# Fitting a nanobody to a menaquinone biosynthesis protein

This site on a menaquinone biosynthesis protein from Pseudomonadota posed a mixed chemical problem. A binder had to cover aromatic and aliphatic side chains, satisfy backbone groups along a strand and in loops, and accommodate acidic residues nearby.

Target sequence: MSVSAFNRRWAAVILEALTRHGVRHVCIAPGSRSTPLTLAAAENPAFIHHTHFDERGLGHLALGLAKASKQPVAVIVTSGTAVANLYPALIEAGLTGEKLILLTADRPPELIDCGANQAIRQAGMFASHPSQTLSLPRPTQDIPARWLVSTIDNALAMLHAGALHINCPFAEPLYGDMNDTGLVWQQRLGDWWQDEKPWLARSASTGKRQNSATGSSGDKNAASL

Starting nanobody: QVQLQESGGGLVQPGGSLRLSCAASGSIFSILIAGWYRQAPGKQREPVAISPDPDSTDYAEPVKGRFTISRDNAQNKVYLQMNSLKPEDTAVYYCWLILQGQPGLSWGQGTQVTVSS

Backbone model:
Amino acid sequence: MSVSAFNRRWAAVILEALTRHGVRHVCIAPGSRSTPLTLAAAENPAFIHHTHFDERGLGHLALGLAKASKQPVAVIVTSGTAVANLYPALIEAGLTGEKLILLTADRPPELIDCGANQAIRQAGMFASHPSQTLSLPRPTQDIPARWLVSTIDNALAMLHAGALHINCPFAEPLYGDMNDTGLVWQQRLGDWWQDEKPWLARSASTGKRQNSATGSSGDKNAASL
Amino acid sequence: QVQLQESGGGLVQPGGSLRLSCAASGSIFSILIAGWYRQAPGKQREPVAISPDPDSTDYAEPVKGRFTISRDNAQNKVYLQMNSLKPEDTAVYYCWLILQGQPGLSWGQGTQVTVSS
């Protein structure tokens, strides 16, 4: 089992799910922990990348892009104090209504509070200022890809204005061979990869709905919003 | 659009060394993130090395301890030092860069490395 290969497949599902909600601009700061997210964004042709060394400046660049495009904008930063530097832009998004999707890489739970160098408590760092906070588990094949996509779809569906903070833990190694690890796991999303729709907007193509063939009119499985 | 030029490839015997170079011509912007991929005949492109920030490096498992990625920020160049080369390292090697202030990921045209006796 390749940890680095599966980190990349997990991150690729996250970034692809964002494209289904209109995210096209992605702002990227450098950093080791965020490598799986950075590569997922760079390798997905739907994104327009914007880069900056300074995470505080990157956050304000993202806010400007969201104001100009009137679309959600994603921001990718590494762990630690890089996350805290997004706070000013996050607060402003809450006040002015732009949608920012903050993808903050983190150490896996087993390294938090164990004396790991430069570790800070990222989950909940922004208190009540995000419109939503989503703390993802560490990547594992024991969690279905459908759960990951549905979780992101729900968070985006509830995001009417302001920031969504998605905390994304990744275990080392962060970079390595792309092999077939997790290929079956991601393939279980089926036609989702080709149809450009959010998972929750799909009608019956996966067979997940009730199999009452008569009377089914392609009804949506969208959550009760 | 920034143009990338790889160089330093060639034919080498097993156990030998090569140093690949990647230059970003036409750009005054700093290298934000850099990496190397390789593609052997009939195989998928695979990652080799990454410099995700100026102070960090990481490597694919088959090359750990043998390959070293480095940067020369003053010249906007990226290097791949390849030691203890094996026949399995035979591939076209591509650099890629993300430059500060530039949209998108830039790719080079590749340089051939052949390891055979």

All structures and outcomes here were computational predictions, with no experimental measurement behind them. Numbering is sequential along each chain and follows no antibody scheme.

Initially, the nanobody's CDR1 lay against target P30, T51 and F53, CDR2 reached from the target's P30–S32 loop to Y175, and CDR3 hydrogen-bonded to target T51. Each trial edited the parent sequence, the best design up to that point.

## Trial 1: S30V/Y59W

The pair S30V/Y59W, in CDR1 and CDR2, ranked worse than the starting sequence. Binder S30 had rested on target F53, while binder Y59 had only grazed target Y175 and G176. The variant could not be placed reliably, leaving the responsible edit unclear.

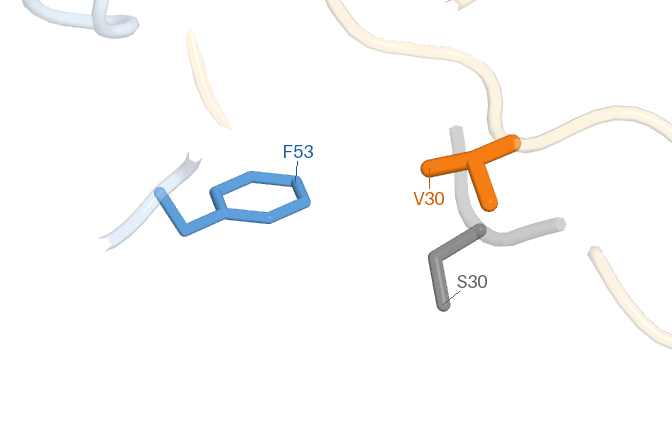
S30V beside target F53, with the old side chain gray, the new one orange and target residues blue. Dashes in these pictures mark polar contacts in a single prediction; the discussion ignores those that don't recur across predictions.

## Trial 2: P52L

With P52L in CDR2, the modelled interaction got weaker. The proline had sat against target G31 and S32, forming a main-chain hydrogen bond with G31. No dependable pose emerged for leucine, but the compact ring may have been shaping CDR2 for that close approach.

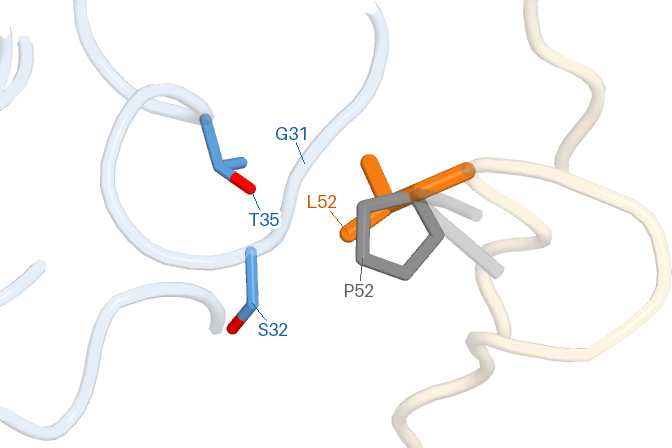
P52L with target G31, S32 and T35.

## Trial 3: D58V

The CDR2 edit D58V was inferior by the score. Aspartate had lain against target Y175 and hydrogen-bonded to its backbone. Valine's side chain cannot hydrogen-bond, a plausible cost, although the variant's placement was too uncertain to confirm it.

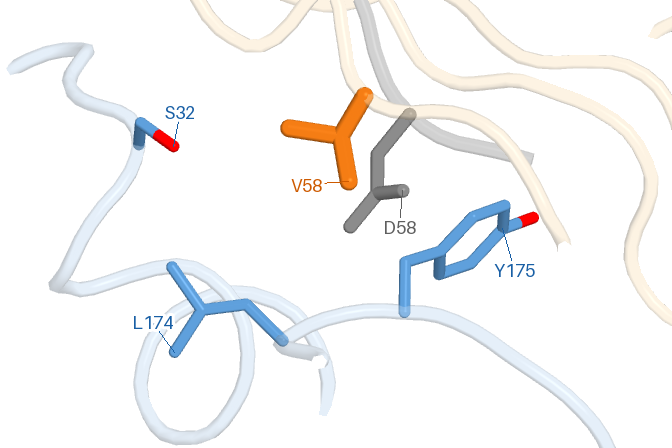
D58V with target S32, L174 and Y175.

## Trial 4: D58H

At the same position, D58H ranked far better and gave the new parent sequence. Histidine stayed against target Y175 but hydrogen-bonded to target S32 instead. Hydrogen bonds also appeared between binder D53 and the target S32 backbone, and between the binder E61 backbone and target D177. The flat, polar imidazole probably suited this spot because it could engage both target loops at once.

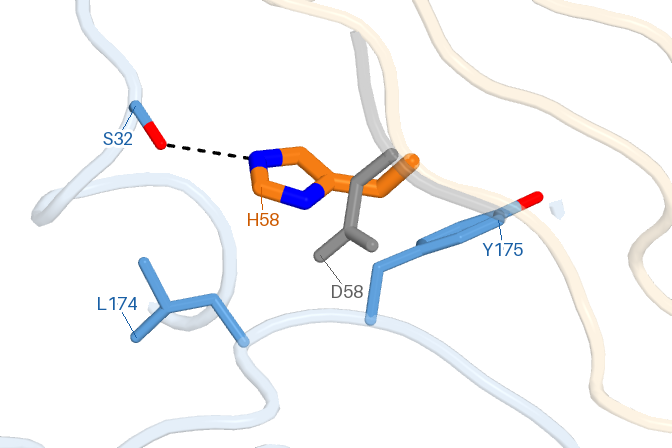
D58H with target S32, L174 and Y175.

## Trial 5: P52L

P52L, now alongside binder H58, was expected to reduce affinity. Leucine met target T35 in place of G31 and S32, and the main-chain hydrogen bond disappeared. The nanobody shifted, moving its L32 off target P30, H52 and F53 and onto H49 and H50, so the disturbance extended into CDR1.

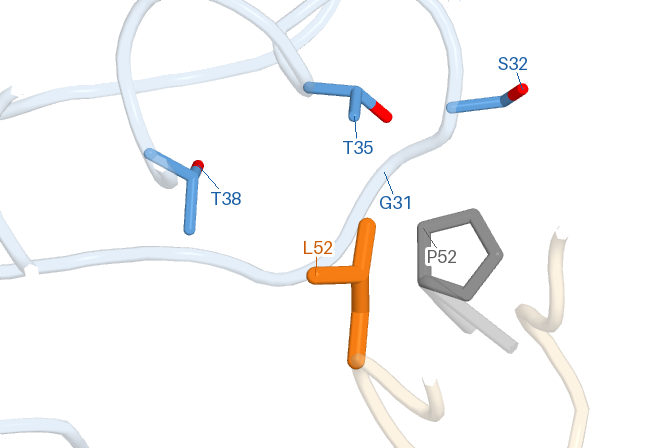
P52L with target G31, S32, T35 and T38.

## Trial 6: S30A/W96Y

Combining S30A in CDR1 with W96Y in CDR3 made the modelled interaction much weaker. Binder S30 had contacted target F53, and the tryptophan had covered target L39 and L225. Smaller side chains may have left gaps, but no trustworthy pose showed this, and the two effects could not be separated.

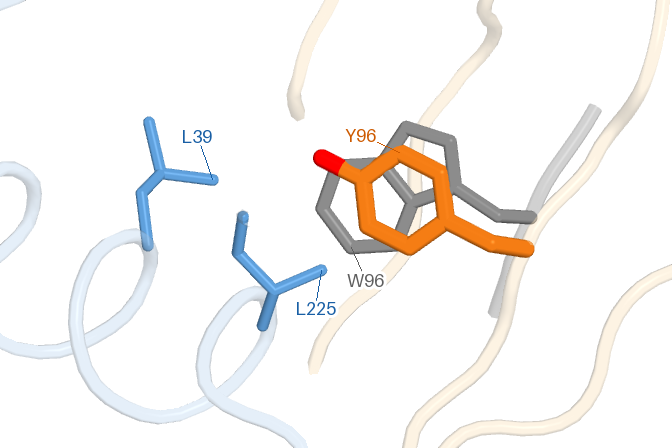
W96Y with target L39 and L225.

## Trial 7: S56I

S56I in CDR2 ranked far worse. Serine had only brushed target S32, and the variant had no reliable placement, so the contacts did not explain the large loss. A bulky, beta-branched residue may have fitted the binder loop poorly.

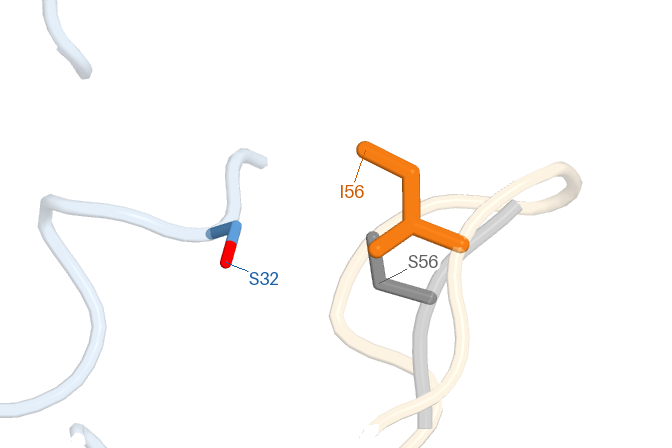
S56I beside target S32.

## Trial 8: I98L

The CDR3 edit I98L was superior by the score and was carried forward. Leucine kept isoleucine's contact with target T51 and also reached H49 on the same strand. Binder P103 gained target H50, while binder W96 left target L39. Moving the side-chain branch outward perhaps let CDR3 settle more comfortably along the strand.

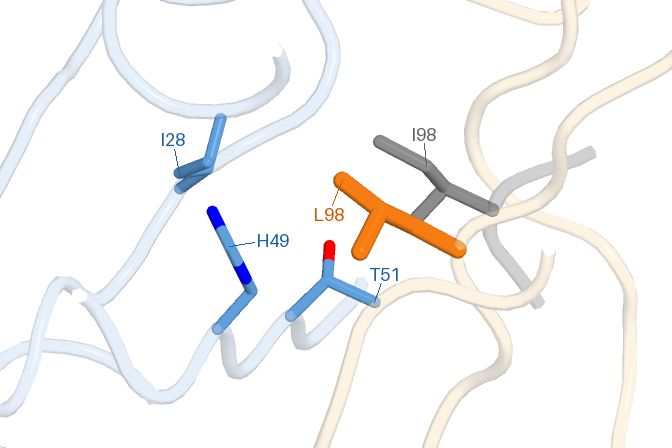
I98L with target I28, H49 and T51.

## Trial 9: P52L/Q100E

P52L/Q100E, spanning CDR2 and CDR3, was expected to reduce affinity greatly. The proline had held target G31 and S32, and the glutamine had leaned on target F53. No convincing pose resulted. Since P52L had already been unfavorable alone, the new negative charge could not be judged.

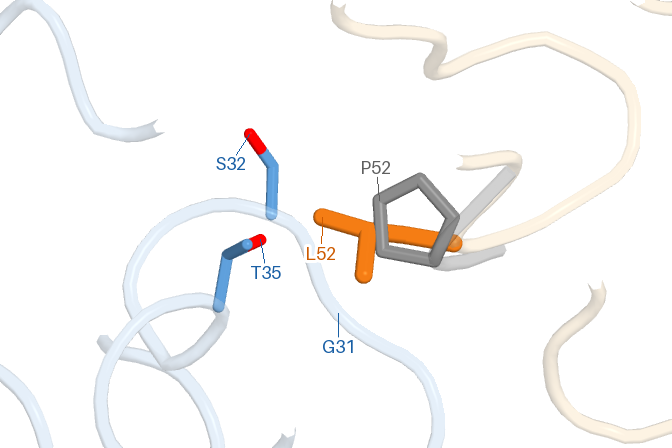
P52L laid onto the earlier design's pose, with target G31, S32 and T35.

## Trial 10: L32I/L105I

The modelled interaction got stronger with L32I/L105I, and both edits entered the parent sequence. In CDR1, I32 retained target P30, T51, H52 and F53; in CDR3, I105 retained target A42 and H49. Some packing elsewhere was lost, including binder I50 against target L39. The contacts therefore did not explain the gain, and neither edit could take sole credit.

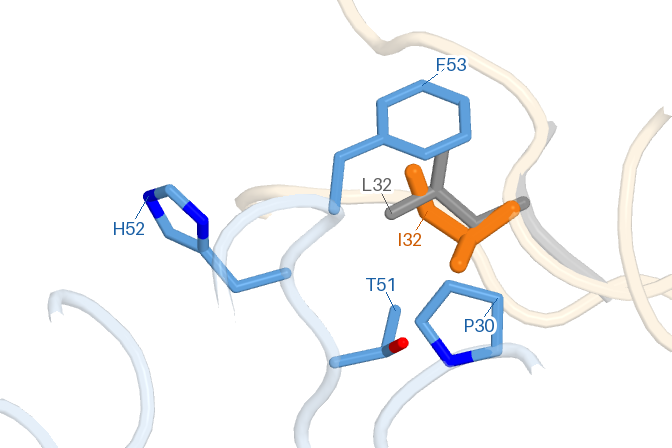
L32I with target P30, T51, H52 and F53.

## Trial 11: P103S/G104L

The CDR3 pair P103S/G104L ranked about the same and was not kept. Previously, binder P103 had rested on target H50, and binder G104 had formed a main-chain hydrogen bond with target H49. Now S103 supplied that bond while L104 scarcely reached the histidine. Binder Y37 lost its hydrogen bond to target E43, but binder I50 and W96 regained target L39, so gains and losses may have cancelled.

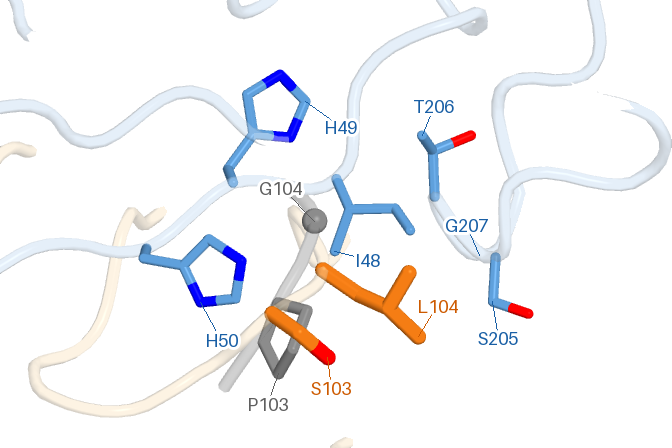
P103S/G104L near target I48, H49 and H50, with the old binder laid onto the new pose.

## Trial 12: P52L

On the current parent sequence, P52L was far inferior by the score. Leucine gave up target G31 and S32 and merely skimmed T35 and T38. The pose moved again, pulling binder I32 off target P30 and F53 and breaking the bond from binder Y37 to target E43. The intervening edits had apparently not made proline dispensable.

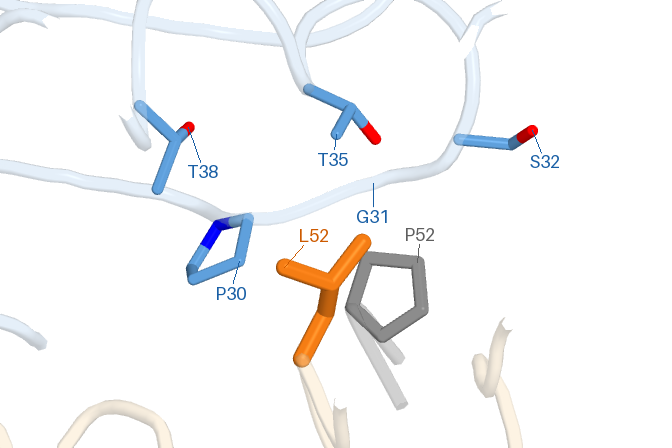
P52L with target P30, G31, S32, T35 and T38.

## Trial 13: S56I

S56I, retried in this background, ranked worse. Isoleucine made fuller contact with target S32 than serine had, but binder P52 lost its packing there and binder D53 lost its hydrogen bond to that residue's backbone. Binder H58 also left target L174. Despite gains elsewhere, the added bulk seemed to displace more useful neighbors.

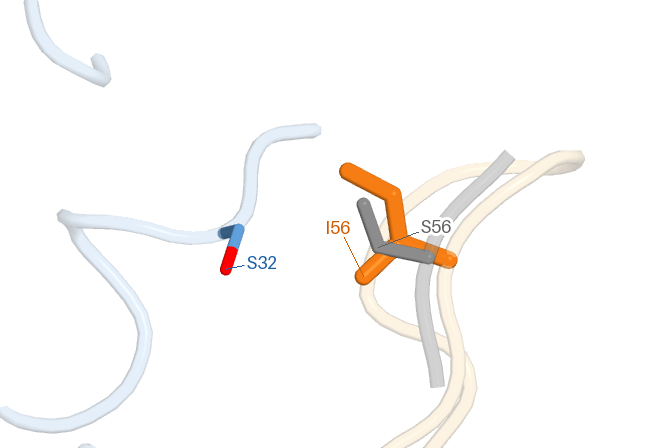
S56I with target S32.

## Trial 14: D53Y/Y59A

With D53Y/Y59A in CDR2, the modelled interaction became much weaker. The new tyrosine covered target P30, G31 and S32 but lacked aspartate's bond to the S32 backbone, while alanine lost a marginal contact with target Y175. The nanobody shifted, taking its I32 and I33 off target P30. Crowding by the new ring was plausible, though neither edit was tested alone.

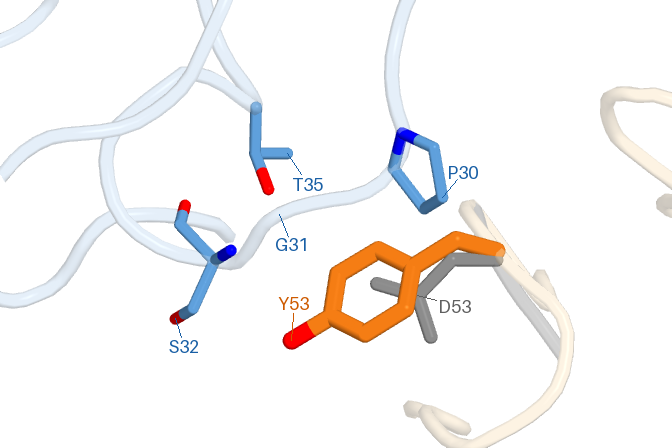
D53Y with target P30, G31, S32 and T35, the old binder laid onto the new pose.

## Trial 15: S56M/Y59D

The CDR2 combination S56M/Y59D was expected to reduce affinity. Methionine pressed against target S32, and aspartate lost tyrosine's light touch on target Y175. As in trial 13, binder D53 lost its hydrogen bond and binder H58 lost target L174. That repetition suggested a problem with bulk at binder position 56, although Y59D may have contributed.

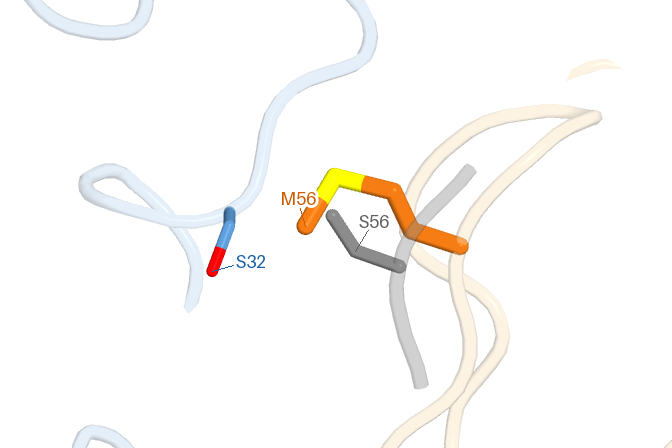
S56M beside target S32.

## Trial 16: I105R

I105R in CDR3 ranked far worse. Isoleucine had nestled against target A42 and H49. Arginine instead lay along target L39 and E43, forming a salt bridge with E43 but approaching the positive target R8. Repulsion and lost nonpolar packing probably outweighed the ion pair.

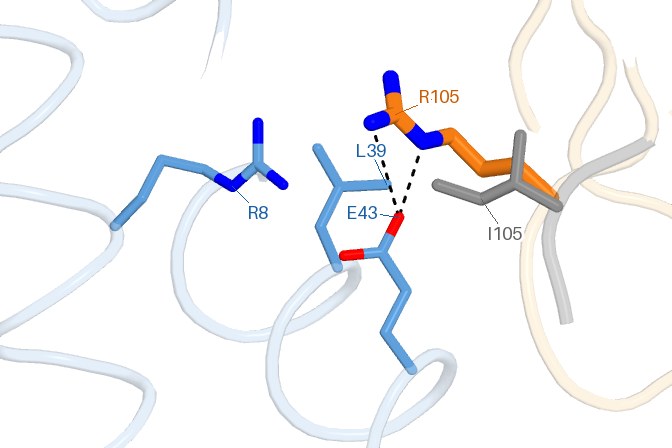
I105R with target R8, L39 and E43, the old binder laid onto the new pose.

## Trial 17: I32H

The CDR1 edit I32H was inferior by the score. Histidine preserved the contacts with target P30, T51, H52 and F53 and added a hydrogen bond to T51, so the contacts alone did not account for the decline. Burying a polar ring may have cost more than the bond returned.

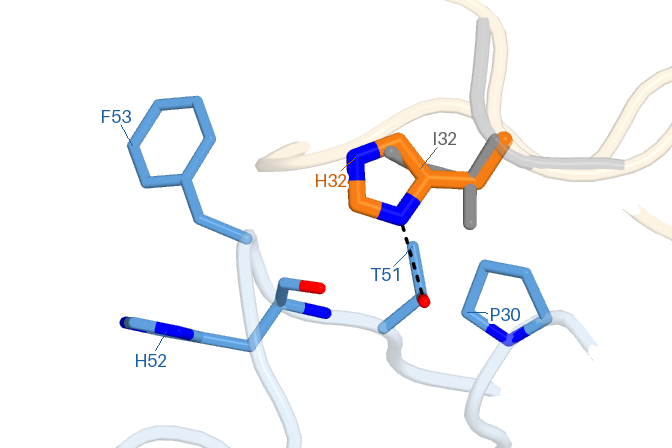
I32H with target P30, T51, H52 and F53.

## The resulting design: L32I/D58H/I98L/L105I

The best design was the parent sequence established in trial 10. It ranked far better than the start, and its interface was predicted with confidence.

Final nanobody: QVQLQESGGGLVQPGGSLRLSCAASGSIFSIIIAGWYRQAPGKQREPVAISPDPDSTHYAEPVKGRFTISRDNAQNKVYLQMNSLKPEDTAVYYCWLLLQGQPGISWGQGTQVTVSS

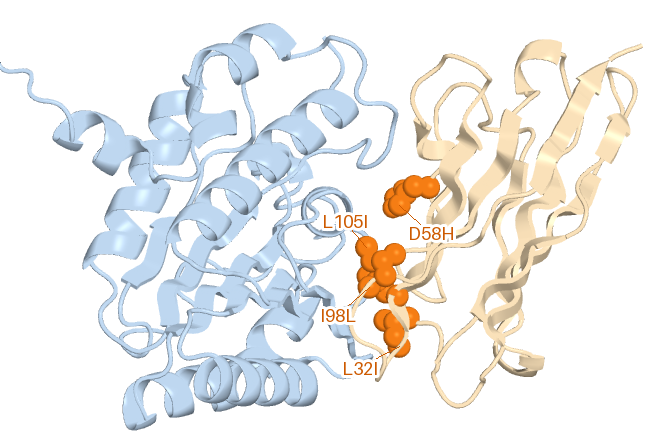
The whole final complex, with the target pale blue, the binder pale orange and side chains that differ from the start as orange spheres.

## What the predictions favored

In CDR2, the predictions favored a close fit to the target's P30–S32 loop, with binder P52 bonding to the G31 backbone and binder D53 to the S32 backbone. Histidine at binder position 58 gave the largest gain, its polar ring linking target S32 and Y175.

Elsewhere they favored branched aliphatic side chains: binder I32 against target P30 and T51–F53, binder L98 on target T51, and binder I105 against target A42 and H49. The two isoleucines were introduced only as a pair. Hydrogen bonds from the CDR3 backbone to target H49, and from the framework to target E43 and Y175, completed the modelled interface.

The binder changes to avoid were leucine at 52, bulky residues at 56, valine at 58, histidine at 32 and arginine at 105. Against this target, the predictions favored keeping the backbone hydrogen bonds and snug nonpolar packing, and an added contact or salt bridge did not by itself make a design rank better.